Substitutions in a minibinder against Rnf subunit B

How can a small helical protein cover a surface that mixes oily side chains, exposed backbone and charges of both signs? It has to shield the nonpolar groups from water while finding partners for the polar groups it buries. That is the problem posed by this site on RnfABCDGE type electron transport complex subunit B, from Pseudomonadota.

Target sequence: MGVDQANDIDALLPQTQCRRCGFDGCRPYAVALAAGSTALNRCPPGGEALISRLAALLGRSVLPLDPDRGSAGPPLVALIDETACIGCARCLDDCPTDAILGARRYLHVVLTADCSGCELCLPPCPVDCIRMVPAPDAGDQTLPWEAIQTRARRFRSRHERRQALGARRALPA

Starting minibinder, 81 residues: SRLLREAIEIIYEMFRQFRELDKSLDELVEAIVIYLRRKRIEEAERVEEVLRAVAEFMRERYGLSDEDIEEVLRRVRRVFQ

Predicted starting complex, target first:
Amino acid sequence: MGVDQANDIDALLPQTQCRRCGFDGCRPYAVALAAGSTALNRCPPGGEALISRLAALLGRSVLPLDPDRGSAGPPLVALIDETACIGCARCLDDCPTDAILGARRYLHVVLTADCSGCELCLPPCPVDCIRMVPAPDAGDQTLPWEAIQTRARRFRSRHERRQALGARRALPA
Amino acid sequence: SRLLREAIEIIYEMFRQFRELDKSLDELVEAIVIYLRRKRIEEAERVEEVLRAVAEFMRERYGLSDEDIEEVLRRVRRVFQ
């Protein structure tokens, strides 16, 4: 039951893998929710729509989004400034959905369809060449639930593939 | 040239990552288009020069043309027409 409930919870999460909830990914948050050891309002990308669904699934009261974890907003994607990029690939190592492609010593690009907007690539960049910009297909509003879920399936697929390949990350040629 | 050699290395690595990371052809086309635009390689003749060089490099390294490689390059050409 605990493993099955964690799976059901994880299936609702936005899969941005952003760690804003305080956990090391969406699945660890789902596990903690199933165990009853964390609050159901710690995921800003899922917003109030997620909170309502978690409350119903877990039989708990609805809570407002935890303001210490951030706010819901329109989706953003990372943009790498190629004129400043030195090709160090540190951003690639930290991208939880493998949205970044390119070659060491040259430059890297972000695939907007795979970018969850998590911002985890920003701190490792030694030259601060990465900024967040509006996602091209999303407009200026927060996403409706169905769109969050459609994107989540893609982000989960990329993240799971990345974890399966994690020990095999090759050095550049 | 240095620009051409750089483009070959980056686009080749994107093809390698495409297969390793199980990405779609659309994603690979997008990555190549993003790269070309960011490097301001946007004129059809210059794009064609880069893509032709990439195709030649891939044929030499692999010995045979890959249908996915040809389709990706065809789609990229279409974007810059």

None of these binders has been made or assayed, so all structures and outcomes are computed. Every substitution is in the binder, and each mutant is built on, and compared with, the best design so far.

1. Is p.Tyr35Val/p.Arg38Tyr a stronger binder than the starting design? Prediction: yes, stronger. In the binder's second helix, Tyr35 rests on target Leu107, whereas Val35 has no steady partner. Arg38 forms a salt bridge with target Glu82; Tyr38 gives that up but lies against both Glu82 and Leu107, so its ring may take over the nonpolar contact. Binder Glu9 also switches from packing against target Tyr106 to hydrogen bonding with it. Both substitutions are carried forward.

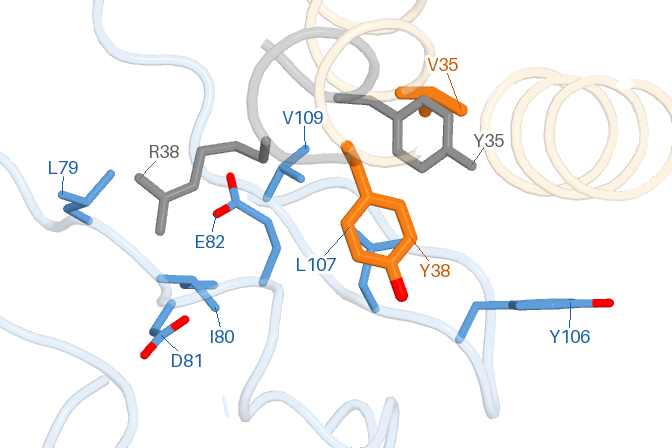
The p.Tyr35Val/p.Arg38Tyr substitutions, old side chains gray and new ones orange, with target residues including Glu82, Leu107 and Val109 in blue. In every panel, a dashed line is a polar contact in that particular model; the text follows the consensus of the predictions, so the two can differ.

2. Where does p.Ile10Val/p.Ala31Leu belong: stronger binder, weaker binder or no change? Prediction: a much weaker binder. Ile10, in the first helix, contacts target Ala103, Tyr106 and Leu107, while Ala31, in the second, grazes target Leu101 and Leu111. The mutant has no reliable bound structure. Valine could leave a gap or leucine could crowd the interface, and this pair alone cannot tell us which. Neither is kept.

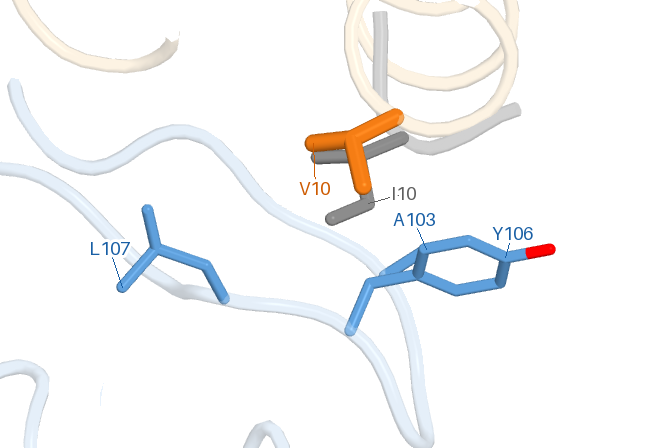
The p.Ile10Val substitution beside target Ala103, Tyr106 and Leu107.

3. Consider p.Tyr38Arg. Does it raise, lower or preserve binding? Prediction: it lowers it. The ring that lies on target Glu82 and Leu107 is removed, and the binder's placement becomes uncertain. With valine at binder position 35, tyrosine appears to serve better than arginine, despite the target's nearby negative charge. Tyr38 stays.

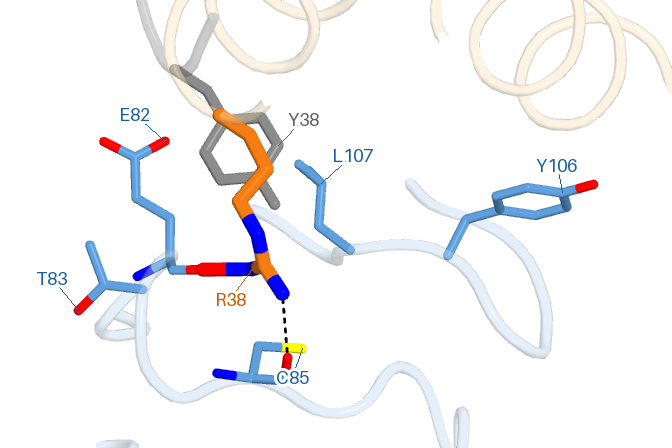
The p.Tyr38Arg substitution with target Glu82, Tyr106 and Leu107.

4. Is the effect of p.Met14Phe/p.Asp22Pro on affinity positive, negative or null? Prediction: strongly negative. Met14, in the first helix, fits against target Leu101, Gly102 and Val109, and Asp22, in the following loop, meets target Arg161. No convincing complex emerges, and the pair is dropped. A rigid phenyl ring may not fit where flexible methionine does, or proline may distort the loop.

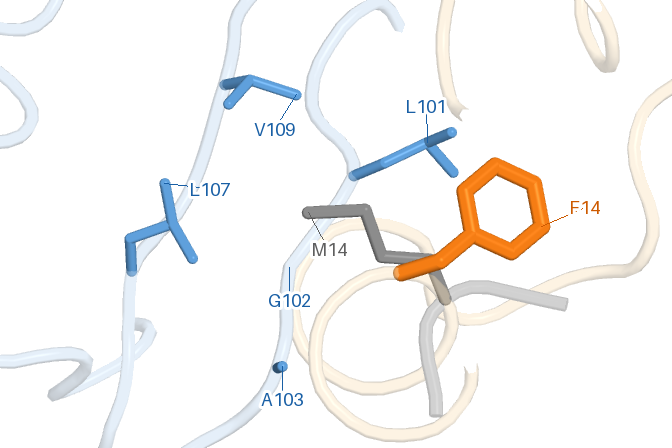
The p.Met14Phe substitution, overlaid on the earlier pose, near target Leu101, Gly102 and Val109.

5. After p.Glu13Leu, does the binder hold the target more or less avidly? Prediction: far less avidly, it seems. Glu13, in the first helix, touches target Ala103, but the leucine mutant cannot be placed with confidence. That contact does not explain so large a loss. Glu13 is retained.

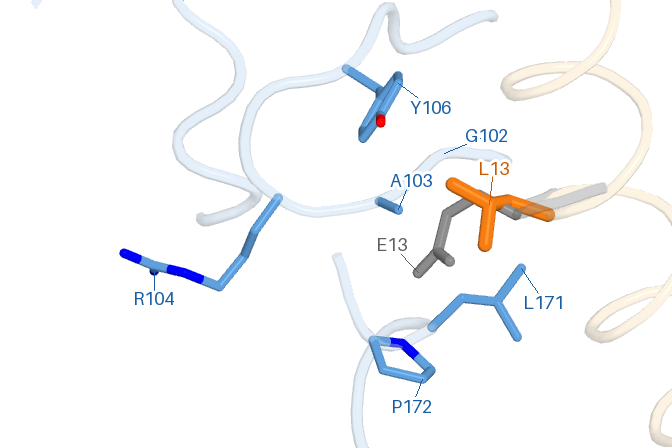
The p.Glu13Leu substitution near target Gly102, Ala103 and Arg104.

6. Is p.Ile10Val a stronger binder than the best design so far? Prediction: yes, stronger. Valine, one carbon smaller, still meets target Tyr106 and Leu107 but lets go of Ala103. The contacts offer no clear reason for the gain. The result does implicate Leu31 in the loss seen with mutant 2, perhaps through crowding. Val10 is carried forward.

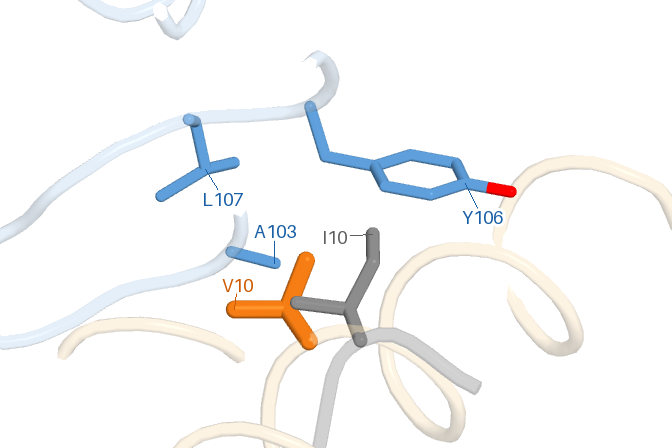
The p.Ile10Val substitution with target Ala103, Tyr106 and Leu107.

7. Which bin fits p.Lys23Tyr/p.Glu30Leu: stronger binder, weaker binder or no change? Prediction: a much weaker binder. Lys23, in the binder's loop, forms a salt bridge with target Asp114, hydrogen bonds to the backbone of target Asp98 and leans on target Leu111. Glu30, in the second helix, also meets Leu111 and hydrogen bonds to the backbone and side chain of target Thr112. The mutant finds no dependable binding position, plausibly because its uncharged side chains cannot rebuild this polar network. It is set aside.

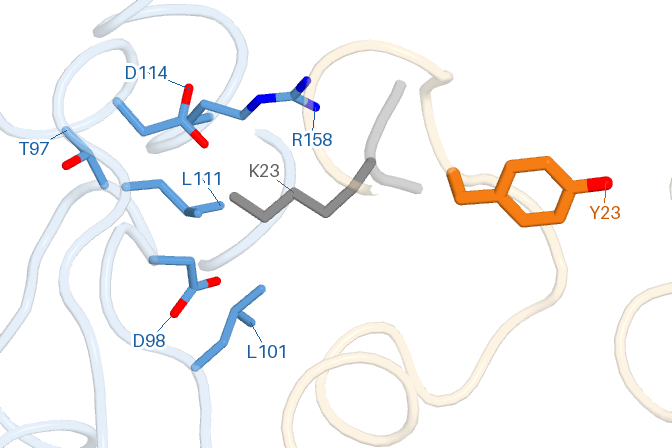
The p.Lys23Tyr substitution, overlaid on the earlier pose, among target Asp98, Leu111 and Asp114.

8. Consider p.Glu20Pro/p.Lys39Gln. Does it raise, lower or preserve binding? Prediction: it lowers it sharply. The backbone of Glu20, late in the first helix, hydrogen bonds to target Arg161, and Lys39, in the second helix, pairs with target Glu82. The mutant's contacts are unresolved. Proline may disrupt the helix, and glutamine cannot form a salt bridge, so either could be responsible. Neither is adopted.

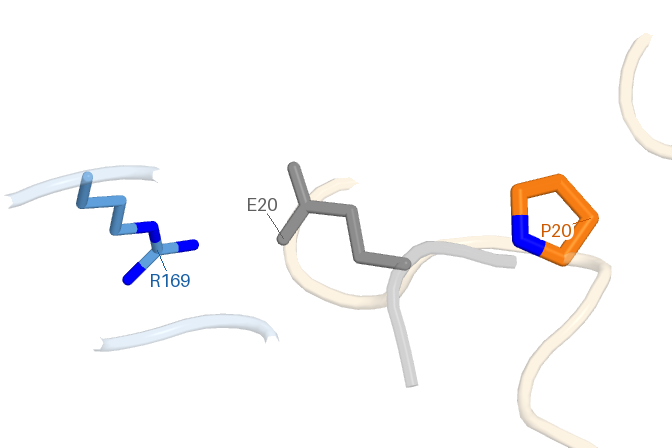
The p.Glu20Pro substitution, overlaid on the earlier pose, with target Arg169.

9. With Val10 now in the binder, is the effect of p.Tyr38Arg on affinity positive, negative or null? Prediction: strongly negative. Arg38 still lies against target Glu82, but forms no salt bridge and loses target Leu107. New contacts from binder Leu21 to target Leu165 and from binder Lys23 to target Leu101 evidently do not compensate. Covering Leu107 seems to be part of the value of Tyr38, which remains.

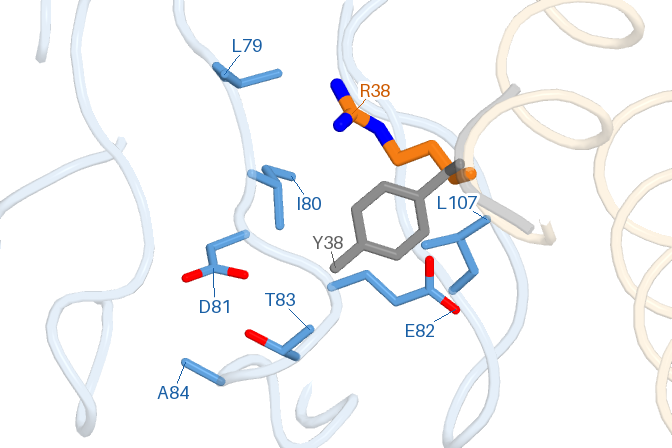
The p.Tyr38Arg substitution beside target Ile80, Glu82 and Leu107.

10. After p.Gln17Asn/p.Glu27Leu, does the design bind more or less avidly? Prediction: far less avidly, it seems. Gln17, in the first helix, rests on target Leu101 and hydrogen bonds to the backbone of target Gly102. Glu27, in the second, lies against target Leu111 and the like-charged Asp114, and forms salt bridges with target Arg154 and Arg158. The mutant yields no trustworthy complex and is discarded. Asparagine may be too short for the hydrogen bond, and leucine offers the arginines no charge.

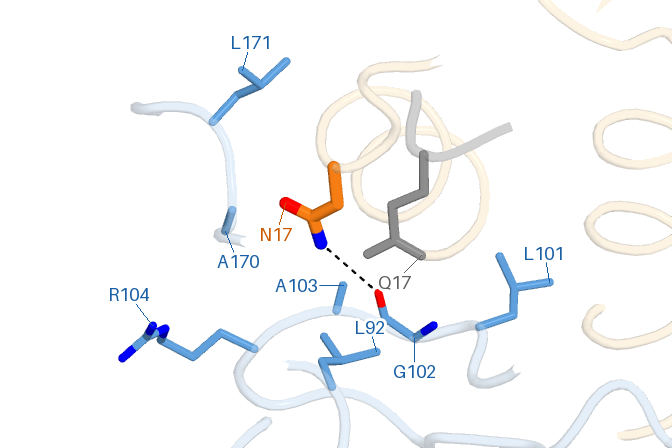
The p.Gln17Asn substitution near target Leu101, Gly102 and Ala103.

11. Is p.Tyr38Arg/p.Lys39Arg a stronger binder than the best design so far? Prediction: no, much weaker. Before the change, Tyr38 covers target Glu82 and Leu107 while Lys39 pairs with Glu82; afterward, the bound arrangement is uncertain. Mutant 9 suggests that losing the tyrosine is enough to explain this, so we learn little about Arg39 itself. The pair is not kept.

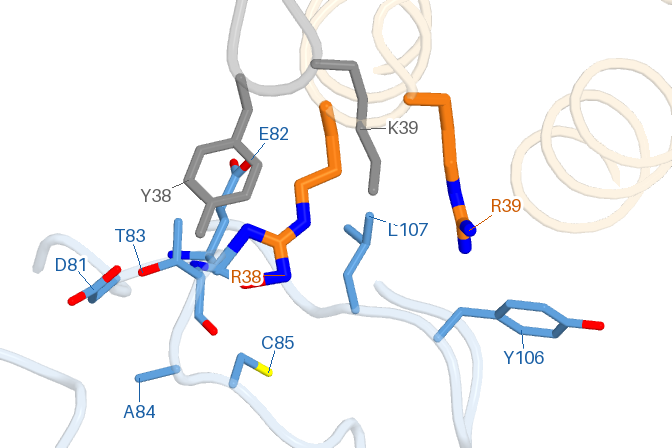
The p.Tyr38Arg/p.Lys39Arg substitutions with target Asp81, Glu82 and Leu107.

12. How would you sort p.Asp22Glu/p.Ala31Ser: stronger binder, weaker binder or no change? Prediction: a much weaker binder. Here the backbone of binder Asp22 hydrogen bonds to target Arg158, and binder Ala31 just brushes target Leu111. The mutant has no well-defined place on the target, which these contacts hardly explain. Glutamate may support the loop less well, or serine may destabilize the helix. Both are left behind.

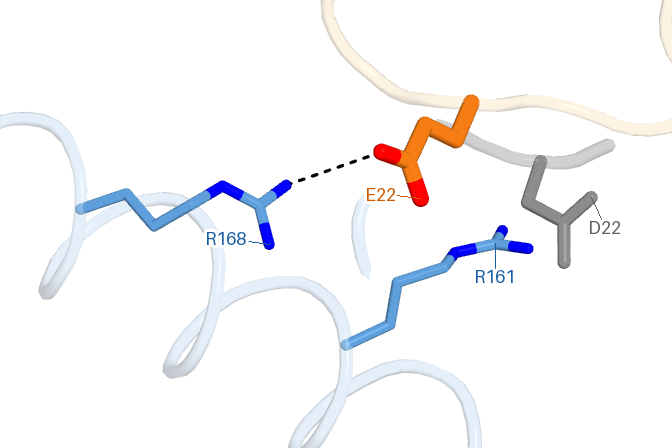
The p.Asp22Glu substitution with target Arg161 and Arg168.

13. Consider p.Leu21Phe/p.Glu27Asn. Does it raise, lower or preserve binding? Prediction: it lowers it greatly. Leu21 ends the first helix against target Asp98, and binder Glu27 bridges target Arg154 and Arg158. No reliable contacts can be assigned to their replacements. As in mutant 10, removing the charge at position 27 is a plausible cause, but the bulk of phenylalanine could also matter. The best design so far is unchanged.

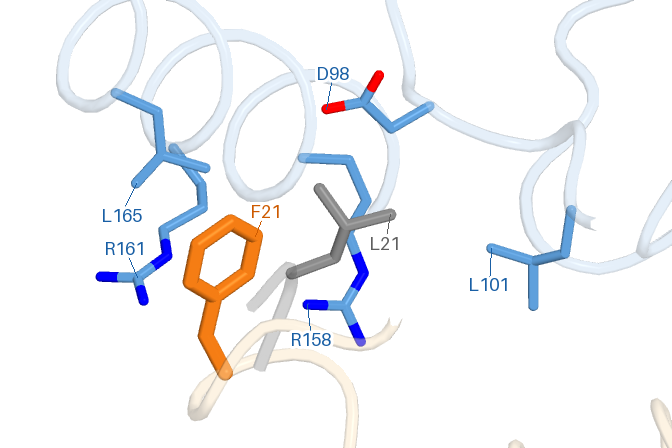
The p.Leu21Phe substitution, overlaid on the earlier pose, near target Asp98, Arg161 and Leu165.

14. Is the effect of p.Val35Tyr/p.Lys39Arg on affinity positive, negative or null? Prediction: strongly positive. Val35 only skims target Val109, whereas the restored Tyr35 lies on target Leu107. Arg39 loses the lysine's salt bridge to target Glu82 and makes only glancing contact with Glu82 and Leu107. Binder Glu13 also gains contact with target Gly102. Having both Tyr35 and Tyr38 around Leu107 may explain the improvement, although neither substitution is tried alone. Both are carried forward.

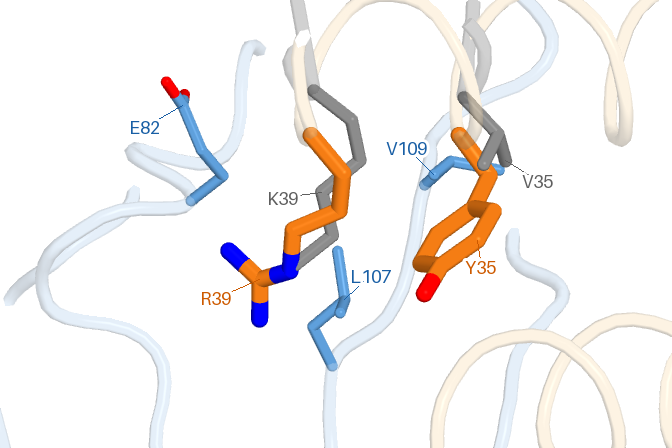
The p.Val35Tyr/p.Lys39Arg substitutions beside target Glu82, Leu107 and Val109.

15. After p.Lys23Arg, does the binder engage the target more or less avidly? Prediction: far less avidly, it seems. Arginine keeps the hydrogen bond to target Asp98 and the salt bridge to target Asp114, but its packing shifts from target Leu111 to Leu101. Such similar contacts leave the size of the loss unexplained. The broader guanidinium group may fit poorly beside target Arg158, a like charge close to either side chain. Lys23 stays.

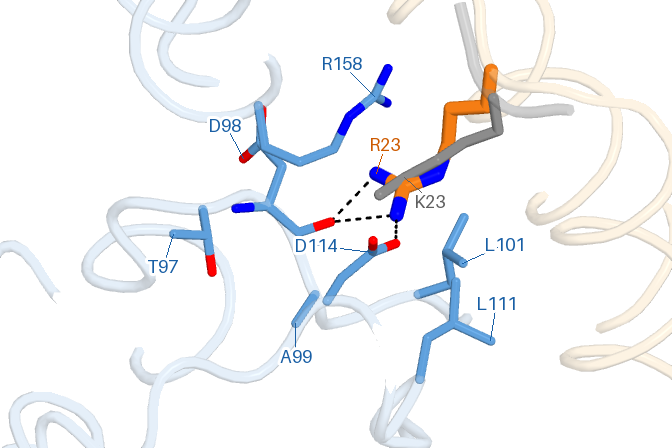
The p.Lys23Arg substitution among target Asp98, Leu101, Leu111, Asp114 and Arg158.

16. Is p.Gln17Ala/p.Tyr38Trp a stronger binder than the best design so far? Prediction: no, much weaker. Both original side chains hydrogen bond to the target backbone, Gln17 at Gly102 and Tyr38 now at Ile80. The tyrosine also covers target Glu82, Leu107 and Val109. The mutant gives no credible bound structure and is dropped. Alanine lacks the amide and the larger tryptophan lacks the hydroxyl, so either change could be costly.

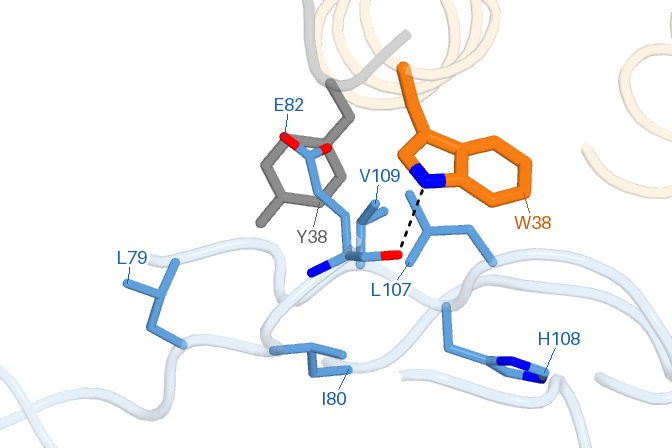
The p.Tyr38Trp substitution near target Ile80, Glu82, Leu107 and Val109.

17. Which bin takes p.Arg39Glu: stronger binder, weaker binder or no change? Prediction: a much weaker binder. Arg39 scarcely reaches target Glu82 and Leu107, yet with glutamate there the binder can no longer be positioned reliably. Repulsion from Glu82 is a reasonable inference, since charges act beyond touching distance. Arg39 is retained.

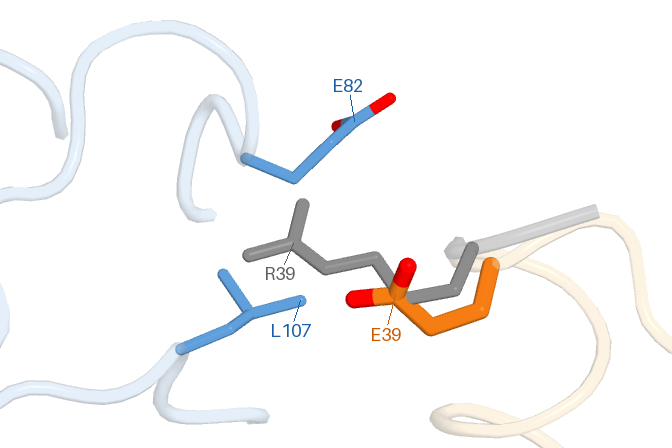
The p.Arg39Glu substitution with target Glu82 and Leu107.

The best design overall is mutant 14, which is predicted to bind far better than the start and has a confidently modelled interface. It differs from the start by p.Ile10Val/p.Arg38Tyr/p.Lys39Arg.

Final sequence: SRLLREAIEVIYEMFRQFRELDKSLDELVEAIVIYLRYRRIEEAERVEEVLRAVAEFMRERYGLSDEDIEEVLRRVRRVFQ

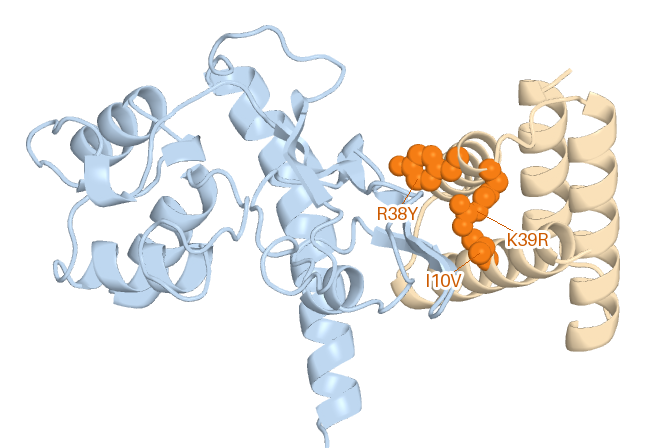
The final complex, with the target pale blue, the binder pale orange and side chains that differ from the start as orange spheres.

What does this target want from a binder? Over its strands, the predictions favor aromatic and nonpolar cover. Binder Tyr35 and Tyr38 share target Leu107, with Tyr38 also hydrogen bonding to the backbone of target Ile80, while binder Met14 and Ile34 meet target Val109. Beside target Tyr106, valine is preferred to isoleucine at binder position 10.

Around that patch, the predictions favor polar side chains of matching reach and charge. Binder Gln17 reaches the backbone of target Gly102, binder Lys23 links target Asp98 and Asp114, and binder Glu27 pairs with target Arg154 and Arg158. The case for Lys23 is the most direct, because the other two are changed only in double mutants.

The predictions argue against leucine at binder position 13, arginine at 23 or 38, glutamate at 39 and probably a bulky residue at 31. Proline in or beside the binder's loop is also suspect, though it is never tried alone.